# Reshaping a nanobody's contacts with an ABM domain-containing protein

The target is an ABM domain-containing protein from Dermatophilaceae, and the binder is a nanobody. The structures and binding outcomes described here all come from computation; nothing was measured in a laboratory.

Target sequence: MTSFYAEFTAAAGREDDCARLVADYTQATRAEEGCVVFEPYVERDRPRRYFIYEVYEDDQAFADHVASPHGVQFNEQLGDVIEEDASRLKFLDRPPLND

Starting nanobody, with residues numbered sequentially along the chain: QVQLQESGGGLVQAGGSLRLSCAASERLDIHYFTGWFRQAPGREREFLAQISSPPGLTYYAESVKDRTTISRDNAKNTVYLEMNNLNADDTGIYFCAAGEGLFMRKASSYDYWGQGTQVTVSS

The predicted pose of the binder on its target:
């Protein structure tokens, strides 16, 4: 499993454009055979701040997702509608659990 | 987290080439984008080149793209910078840096930095 969260902030005045990009990306990404989880959120008190939790079957499934037509398009277009220059990813490990 | 160590700096004749290595303490090809920067005395750090985490796409600063190559050896956890046709303006400290994610070009987006290696181009 390759797990991470993505963060970015929609630029002021671009909230609707950013939301449309995320919605289209969500639909396309969830259709990938190797996508296990793709769940976008916005912060309750800061709704321009996105948090997307993502899980792919393995590193190859993640690489395939990035190289997909919708992956390439999203990453090219996102920079035009957010405050950052690209989404910030933080990769995750499962903590030790006794079950 | 990831630790980076540059090597390959030193004195180079004008018109010559530099070949720098950046050894990483863990794999760079999934979780980290990696870049090279340089800093001349009295100037800000200048972006030179980046290689994305997957699928390993390369980006170059326009001013150096015609004579510069970034590459990655995933088996050795090592990123390389090759630059040809050096001149005095290429003198400076060269830094390897990494950030968690796919790509980003601003220096503020890189969380992990090597100590730097000095390159001096003789005229």
């Amino acid at each position: 499993m390759t797990s991470f969260y993505a963060e970015f902030t929609a630029a002021a005045g671009r909230e609707d454009d950013c939301a449309r990009l995320v919605a289209d990306y969500t639909q396309a990404t969830r259709a990938e055979e190797g996508c296990v989880v793709f769940e976008p959120y916005v912060e309750r008190d800061r709704p321009r701040r996105y948090f997307i939790y993502e899980v792919y079957e393995d590193d190859q499934a993640f690489a395939d997702h990035v190289a997909s037509p919708h992956g390439v398009q999203f990453n090219e277009q996102l920079g035009d509608v957010i405050e950052e220059d690209a989404s910030r990813l933080k990769f995750l490990d499962r903590p030790p659990l006794n079950d | 987290q990831v630790q980076l160590q540059e090597s390959g700096g030193g004195l180079v004749q004008a018109g010559g080439s530099l070949r720098l290595s950046c050894a990483a303490s863990e794999r760079l090809d999934i979780h980290y984008f990696t870049g090279w920067f340089r800093q001349a005395p009295g100037r800000e750090r200048e972006f030179l080149a980046q290689i994305s985490s997957p699928p390993g796409l390369t980006y170059y600063a326009e001013s150096v793209k015609d004579r510069t190559t970034i590459s990655r050896d995933n088996a050795k956890n090592t990123v390389y910078l090759e630059m040809n046709n050096l001149n005095a303006d290429d003198t400076g400290i060269y830094f390897c840096a990494a950030g968690e994610g796919l790509f980003m070009r601003k220096a503020s987006s890189y969380d992990y930095w090597g100590q730097g290696t000095q390159v001096t181009v003789s005229s």

## The CDR3 loop, from G101 to S109

Round 1 was a mutation of G to W at position 101. Predicted binding was greatly reduced, so the starting design remained the best design so far. G101 sits in CDR3, the nanobody's third binding loop, where it made only slight contact with L89 and F91 of the target. With W101, the model no longer gave a dependable placement against the target, so no new contacts can be read from it. Glycine has no side chain and tryptophan has the largest of all, so a likely reason is that there was no room for the added bulk.

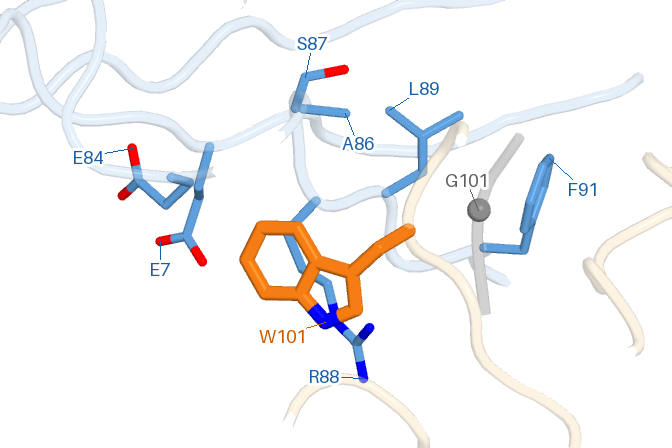
Close-up of G101W laid onto the earlier design's pose, with the old side chain in gray, the new one in orange and target residues E7, E84, A86, S87, R88, L89 and F91 in blue. In every panel, a dashed line is a polar contact in that particular model; some don't hold up in repeat predictions, and the text doesn't count them.

Round 2 changed F to L at position 103, two residues further along CDR3. The variant was predicted to bind worse than the starting design, which was kept. F103 had rested its aromatic ring against A86, a small residue in a loop of the target. The model did not settle on a reliable position for L103. Leucine is also hydrophobic, but it is smaller and has no ring, so it probably covered less of the surface around A86.

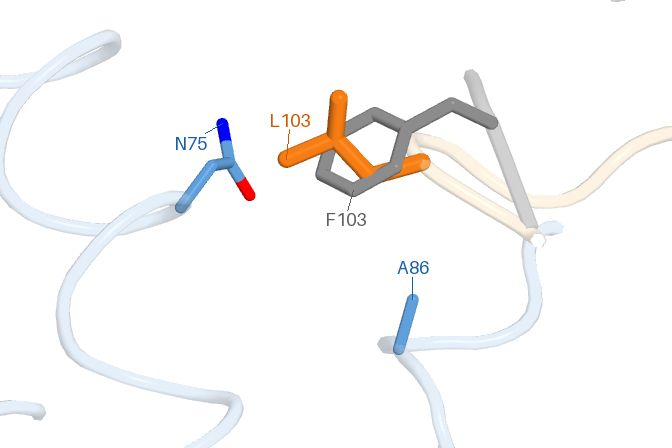
Close-up of F103L, with target residues N75 and A86.

Round 3 was R to M at position 105, still in CDR3. Computed binding went down, and the starting design stayed in place. In that design, the backbone of R105 formed a hydrogen bond to D85 of the target. Methionine has a backbone too, so the mutation did not remove that possibility outright, but the modelled complex was too uncertain to show whether the bond survived. What the mutation did remove was a positive charge close to the negatively charged D85, and that loss may have contributed.

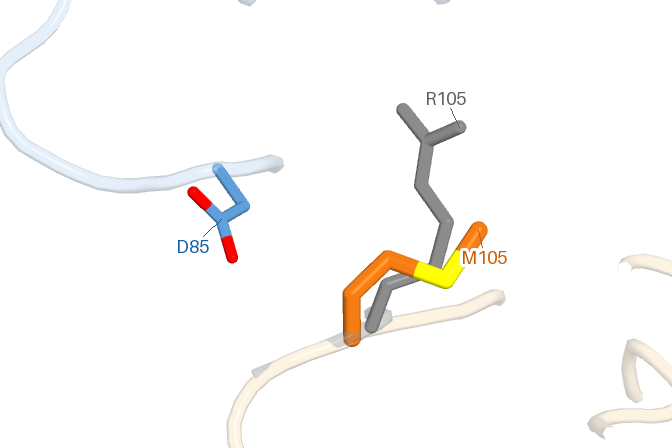
Close-up of R105M, with target residue D85.

Round 4 returned to position 101, this time with G to I. The variant strongly underperformed the starting design in silico and was dropped. The glycine's light contact with L89 and F91 was again the point of comparison, and I101 had no trustworthy placement of its own. Isoleucine is hydrophobic, as are L89 and F91, yet that likeness did not rescue the prediction. Its branched side chain may simply have been too bulky for the spot.

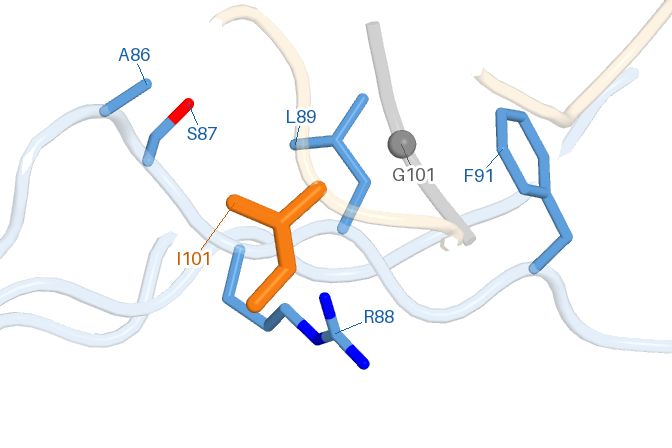
Close-up of G101I laid onto the earlier design's pose, with target residues A86, S87, R88, L89 and F91.

Round 5 tested S to L at position 109, near the far end of CDR3. Predicted binding was much reduced, and the starting design was carried forward once more. The backbone of S109 had been hydrogen-bonded to R88, on a strand of the target. The model offered no dependable arrangement for L109. Leucine is larger than serine and cannot form side-chain hydrogen bonds, so it may have suited this polar, charged neighborhood poorly.

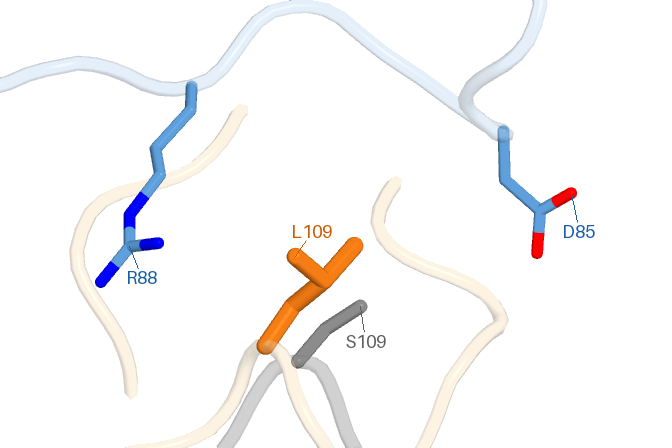
Close-up of S109L, with target residues D85 and R88.

## L102 in CDR3 and H31 in CDR1

Round 6 was L to W at position 102. This variant was predicted to bind worse, and the starting design held its place. L102 was one of the nanobody's main hydrophobic contacts: it lay against F62 and V66, on a helix of the target, and L89, on a strand. W102 could not be placed with confidence. Tryptophan is largely hydrophobic as well, so greasiness alone does not account for the result; its much greater size is the likelier problem.

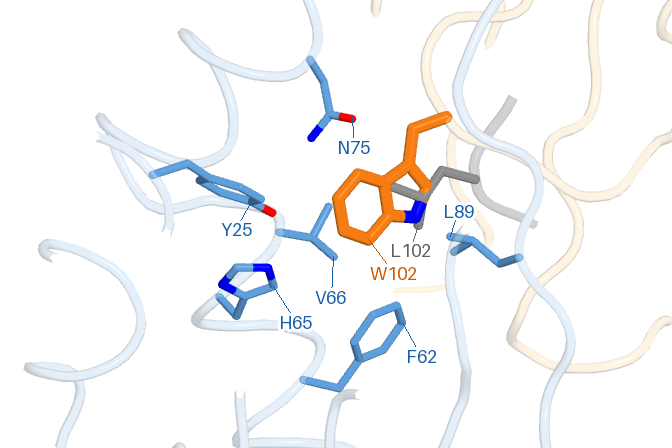
Close-up of L102W, with target residues Y25, F62, H65, V66, N75 and L89.

Round 7 kept to the same position but changed L to Y. Computed binding fell sharply, and the mutation was not kept. The contacts at stake were the same three, F62, V66 and L89, and the model again lacked a firm pose for the new side chain. Tyrosine is bulkier than leucine and carries a polar hydroxyl group, and either feature could be a poor match for these hydrophobic neighbors.

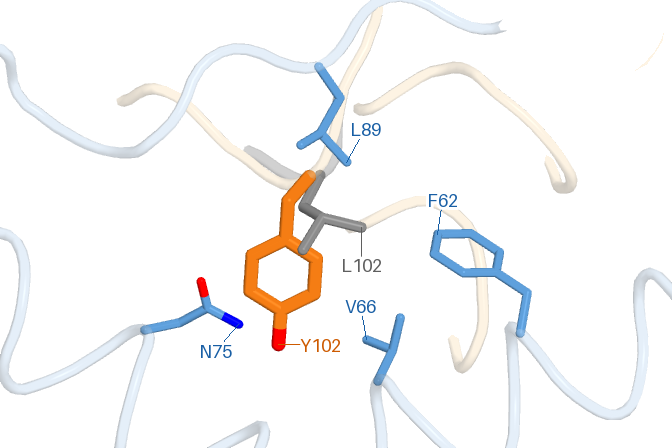
Close-up of L102Y, with target residues F62, V66, N75 and L89.

Round 8 moved to CDR1, the first binding loop, with H to K at position 31. The variant was predicted to bind far worse than the starting design, which was retained. H31 had been in contact with F91, an aromatic residue on a strand of the target. No reliable position emerged for K31. Lysine lacks histidine's flat ring, a shape that suits an aromatic neighbor, and this may be part of the explanation.

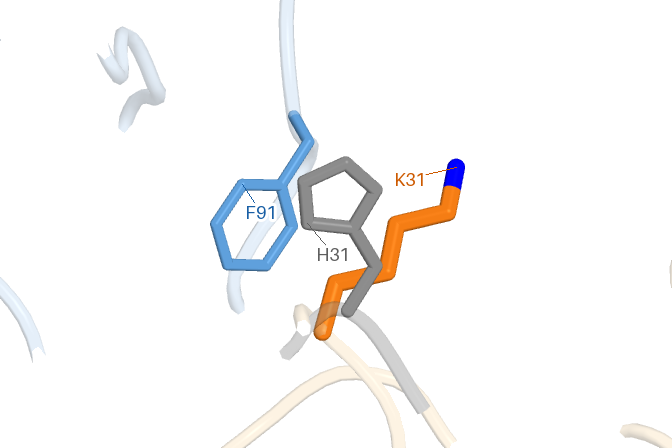
Close-up of H31K, with target residue F91.

Round 9 went back to position 102 with L to E. Predicted binding was reduced, and the starting design stayed the best so far. Leucine's contacts with F62, V66 and L89 were replaced by a side chain whose position the model could not fix. Glutamate is negatively charged, and placing a charge among hydrophobic residues usually carries a cost, which is a reasonable inference here.

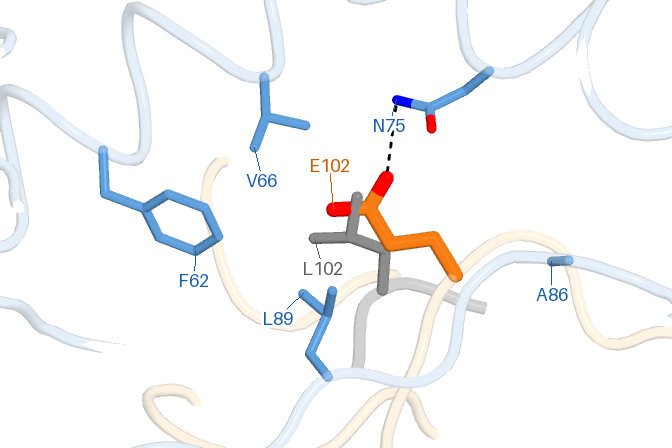
Close-up of L102E, with target residues F62, V66, N75, A86 and L89.

Round 10 was G to Y at position 101. The mutation underperformed by a wide margin in silico and was discarded. G101 still only grazed L89 and F91 in the best design so far, and Y101 had no credible pose. Tyrosine brings a large ring to a position that had no side chain at all, so crowding is again the simplest explanation.

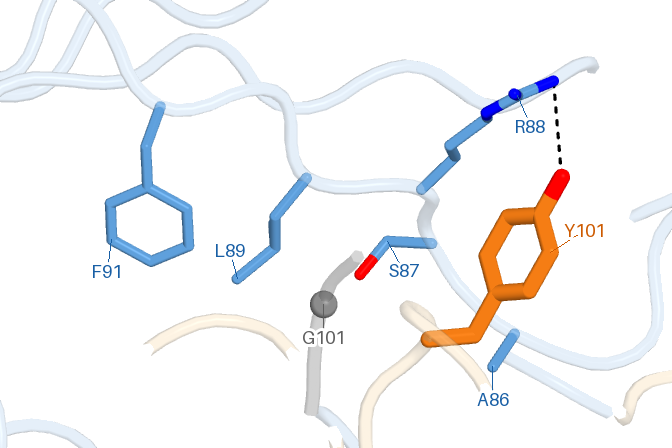
Close-up of G101Y, with target residues A86, S87, R88, L89 and F91.

Round 11 revisited position 31 with H to R. This time predicted binding was improved, and H31R became the best design so far. R31 kept the contact with F91 that H31 had made. Elsewhere, D111 in CDR3 lost its modelled salt bridges with R88 and K90 of the target, so the contacts do not fully explain the gain. Arginine is positively charged, as lysine is, but its charged end is flat, which may make it a better companion for the ring of F91.

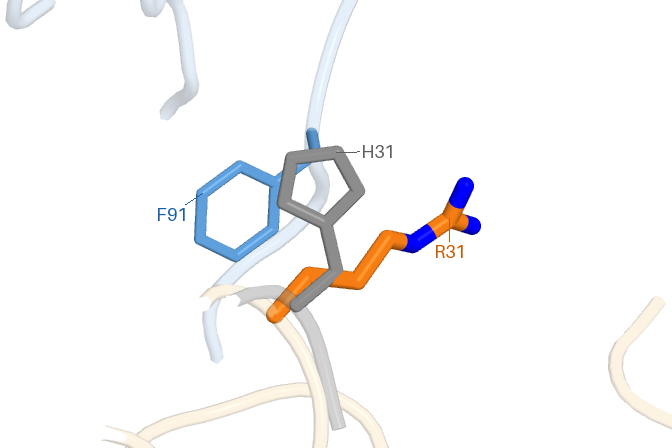
Close-up of H31R, with target residue F91.

## The tip of CDR3: F103 and M104

Round 12, built on the design carrying R31, was F to N at position 103. It was predicted to bind far worse, and the H31R design was kept. In that design, F103 touched N75, on a helix of the target, as well as A86. The model gave no dependable view of N103. Asparagine is smaller than phenylalanine and polar, so it probably could not replace the ring's hydrophobic contact.

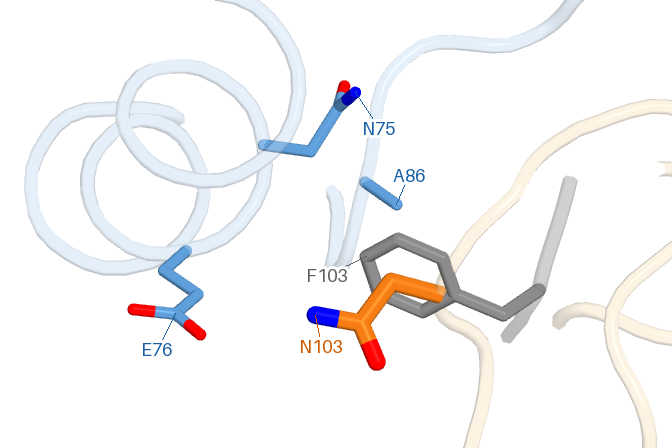
Close-up of F103N, with target residues N75, E76 and A86.

Round 13 was M to A at position 104, the neighboring residue. Computed binding went up, and the best design so far now carried both R31 and A104. M104 had made only slight contact with D85, A86, S87 and R88, and A104 kept just a light touch on D85. Meanwhile S109 gained a hydrogen bond to D85. The smaller side chain may have eased crowding at the tip of the loop, though the model does not prove that this is what allowed the new bond.

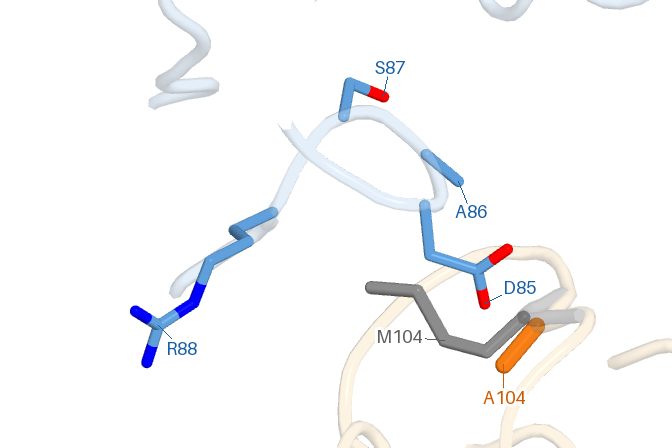
Close-up of M104A, with target residues D85, A86, S87 and R88.

Round 14 repeated F to N at position 103, now alongside A104. Predicted binding was again greatly reduced, and the mutation was rejected. This time the model did show an arrangement: where F103 had rested on N75 and A86, N103 only brushed A86. D111 regained a salt bridge with K90, but E100 lost its contact with L89, and S109 lost its hydrogen bond to D85. The lost hydrophobic contact of the ring is a plausible cause, and the regained salt bridge evidently did not make up for the losses.

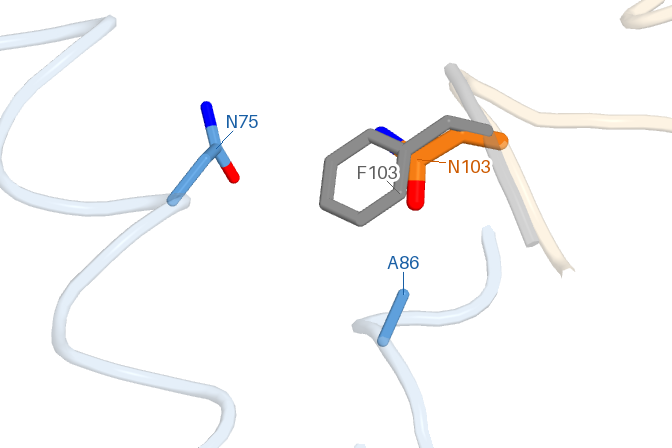
Close-up of F103N in the design carrying A104, with target residues N75 and A86.

## CDR2, and G101 once more

Round 15 turned to CDR2, the second binding loop, with P to R at position 55. The variant outperformed the best design so far in silico and replaced it, joining R31 and A104. P55 had hardly met V66, whereas R55 lay against both V66 and A67 on the target's helix. Two CDR3 contacts disappeared in the model, L102 with F62 and F103 with N75. Arginine's longer side chain can cover more surface than proline's, and that added contact may have outweighed the losses.

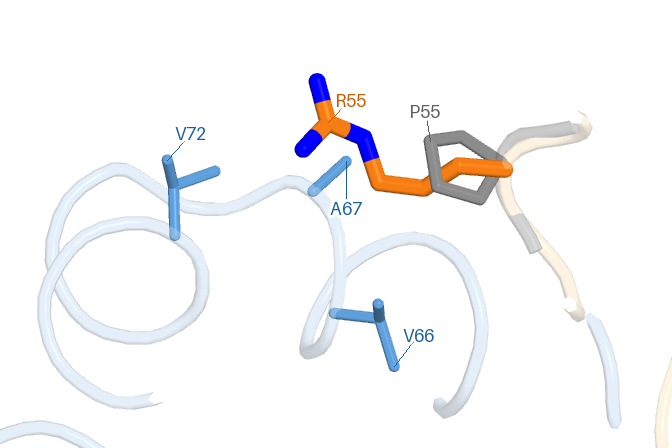
Close-up of P55R, with target residues V66, A67 and V72.

Round 16 was G to S at position 101. Predicted binding dropped steeply, and the design with R31, A104 and R55 was kept. By this stage G101 touched only L89, and lightly. S101 had no reliable placement. Serine is among the smallest side chains, so even a modest addition seems to be poorly tolerated here, and its polarity would not help beside L89.

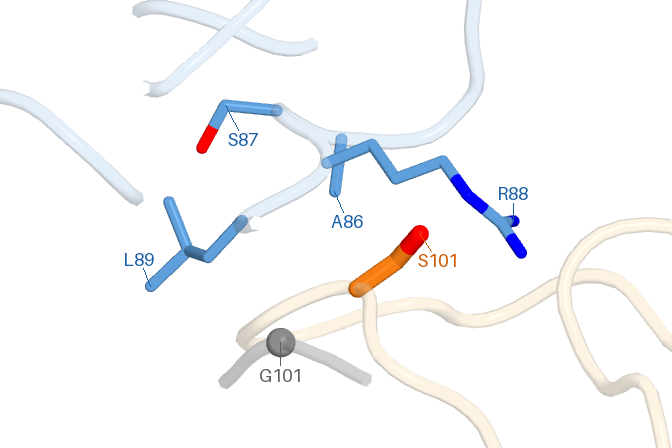
Close-up of G101S, with target residues A86, S87, R88 and L89.

Round 17 was L to V at position 57, in CDR2. Predicted binding was essentially unchanged, and the mutation was not carried forward. Neither L57 nor V57 had a lasting contact with the target. Both side chains are hydrophobic and similar in size, so a neutral result is unsurprising.

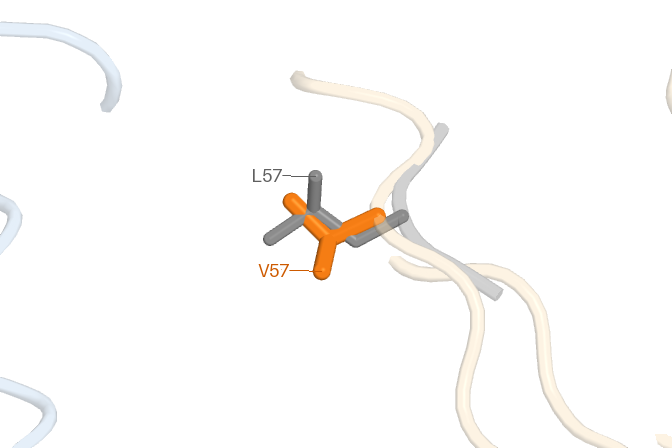
Close-up of L57V, with no target residue near enough to be drawn.

## The finished design

The overall best was the design from round 15, carrying H31R, M104A and P55R. It was predicted to bind far better than the starting nanobody, although its modelled interface is only moderately certain, and whether it binds in reality is unknown.

Final nanobody sequence: QVQLQESGGGLVQAGGSLRLSCAASERLDIRYFTGWFRQAPGREREFLAQISSPRGLTYYAESVKDRTTISRDNAKNTVYLEMNNLNADDTGIYFCAAGEGLFARKASSYDYWGQGTQVTVSS

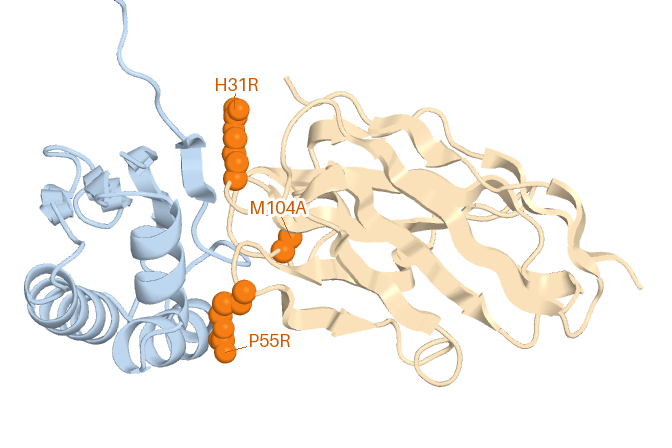
The whole final complex, with the target in pale blue, the nanobody in pale orange and the side chains that differ from the start shown as orange spheres.

## What this target wants from a binder

The predictions favor a hydrophobic core in CDR3. Position 102 faces V66 and L89 and favors leucine; larger aromatic or charged replacements were all predicted to be worse. Position 103 favors the full ring of phenylalanine against A86, since both leucine and asparagine fell short. Position 101 favors glycine: every side chain tried there, from serine to tryptophan, brought a large predicted loss.

Around D85, small side chains at 104 and 109 look favorable. Alanine was predicted to improve on methionine at 104, while leucine at 109 was strongly disfavored. Arginine at 105 was preferred to methionine, the only alternative tested.

On the outer loops, arginine is favored at 31, beside F91, and at 55, along V66 and A67. Positive charge alone is not enough at 31, where lysine was predicted to do much worse. Position 57 appears to matter little, at least between leucine and valine.

Other modelled contacts were never tested by mutation: R27 with D59, I30 with D59 and F62, P54 with F62, A63 and V66, E100 with K90 and F91, and the backbone of K106 with D85. They are sensible features to preserve, but their importance remains an assumption.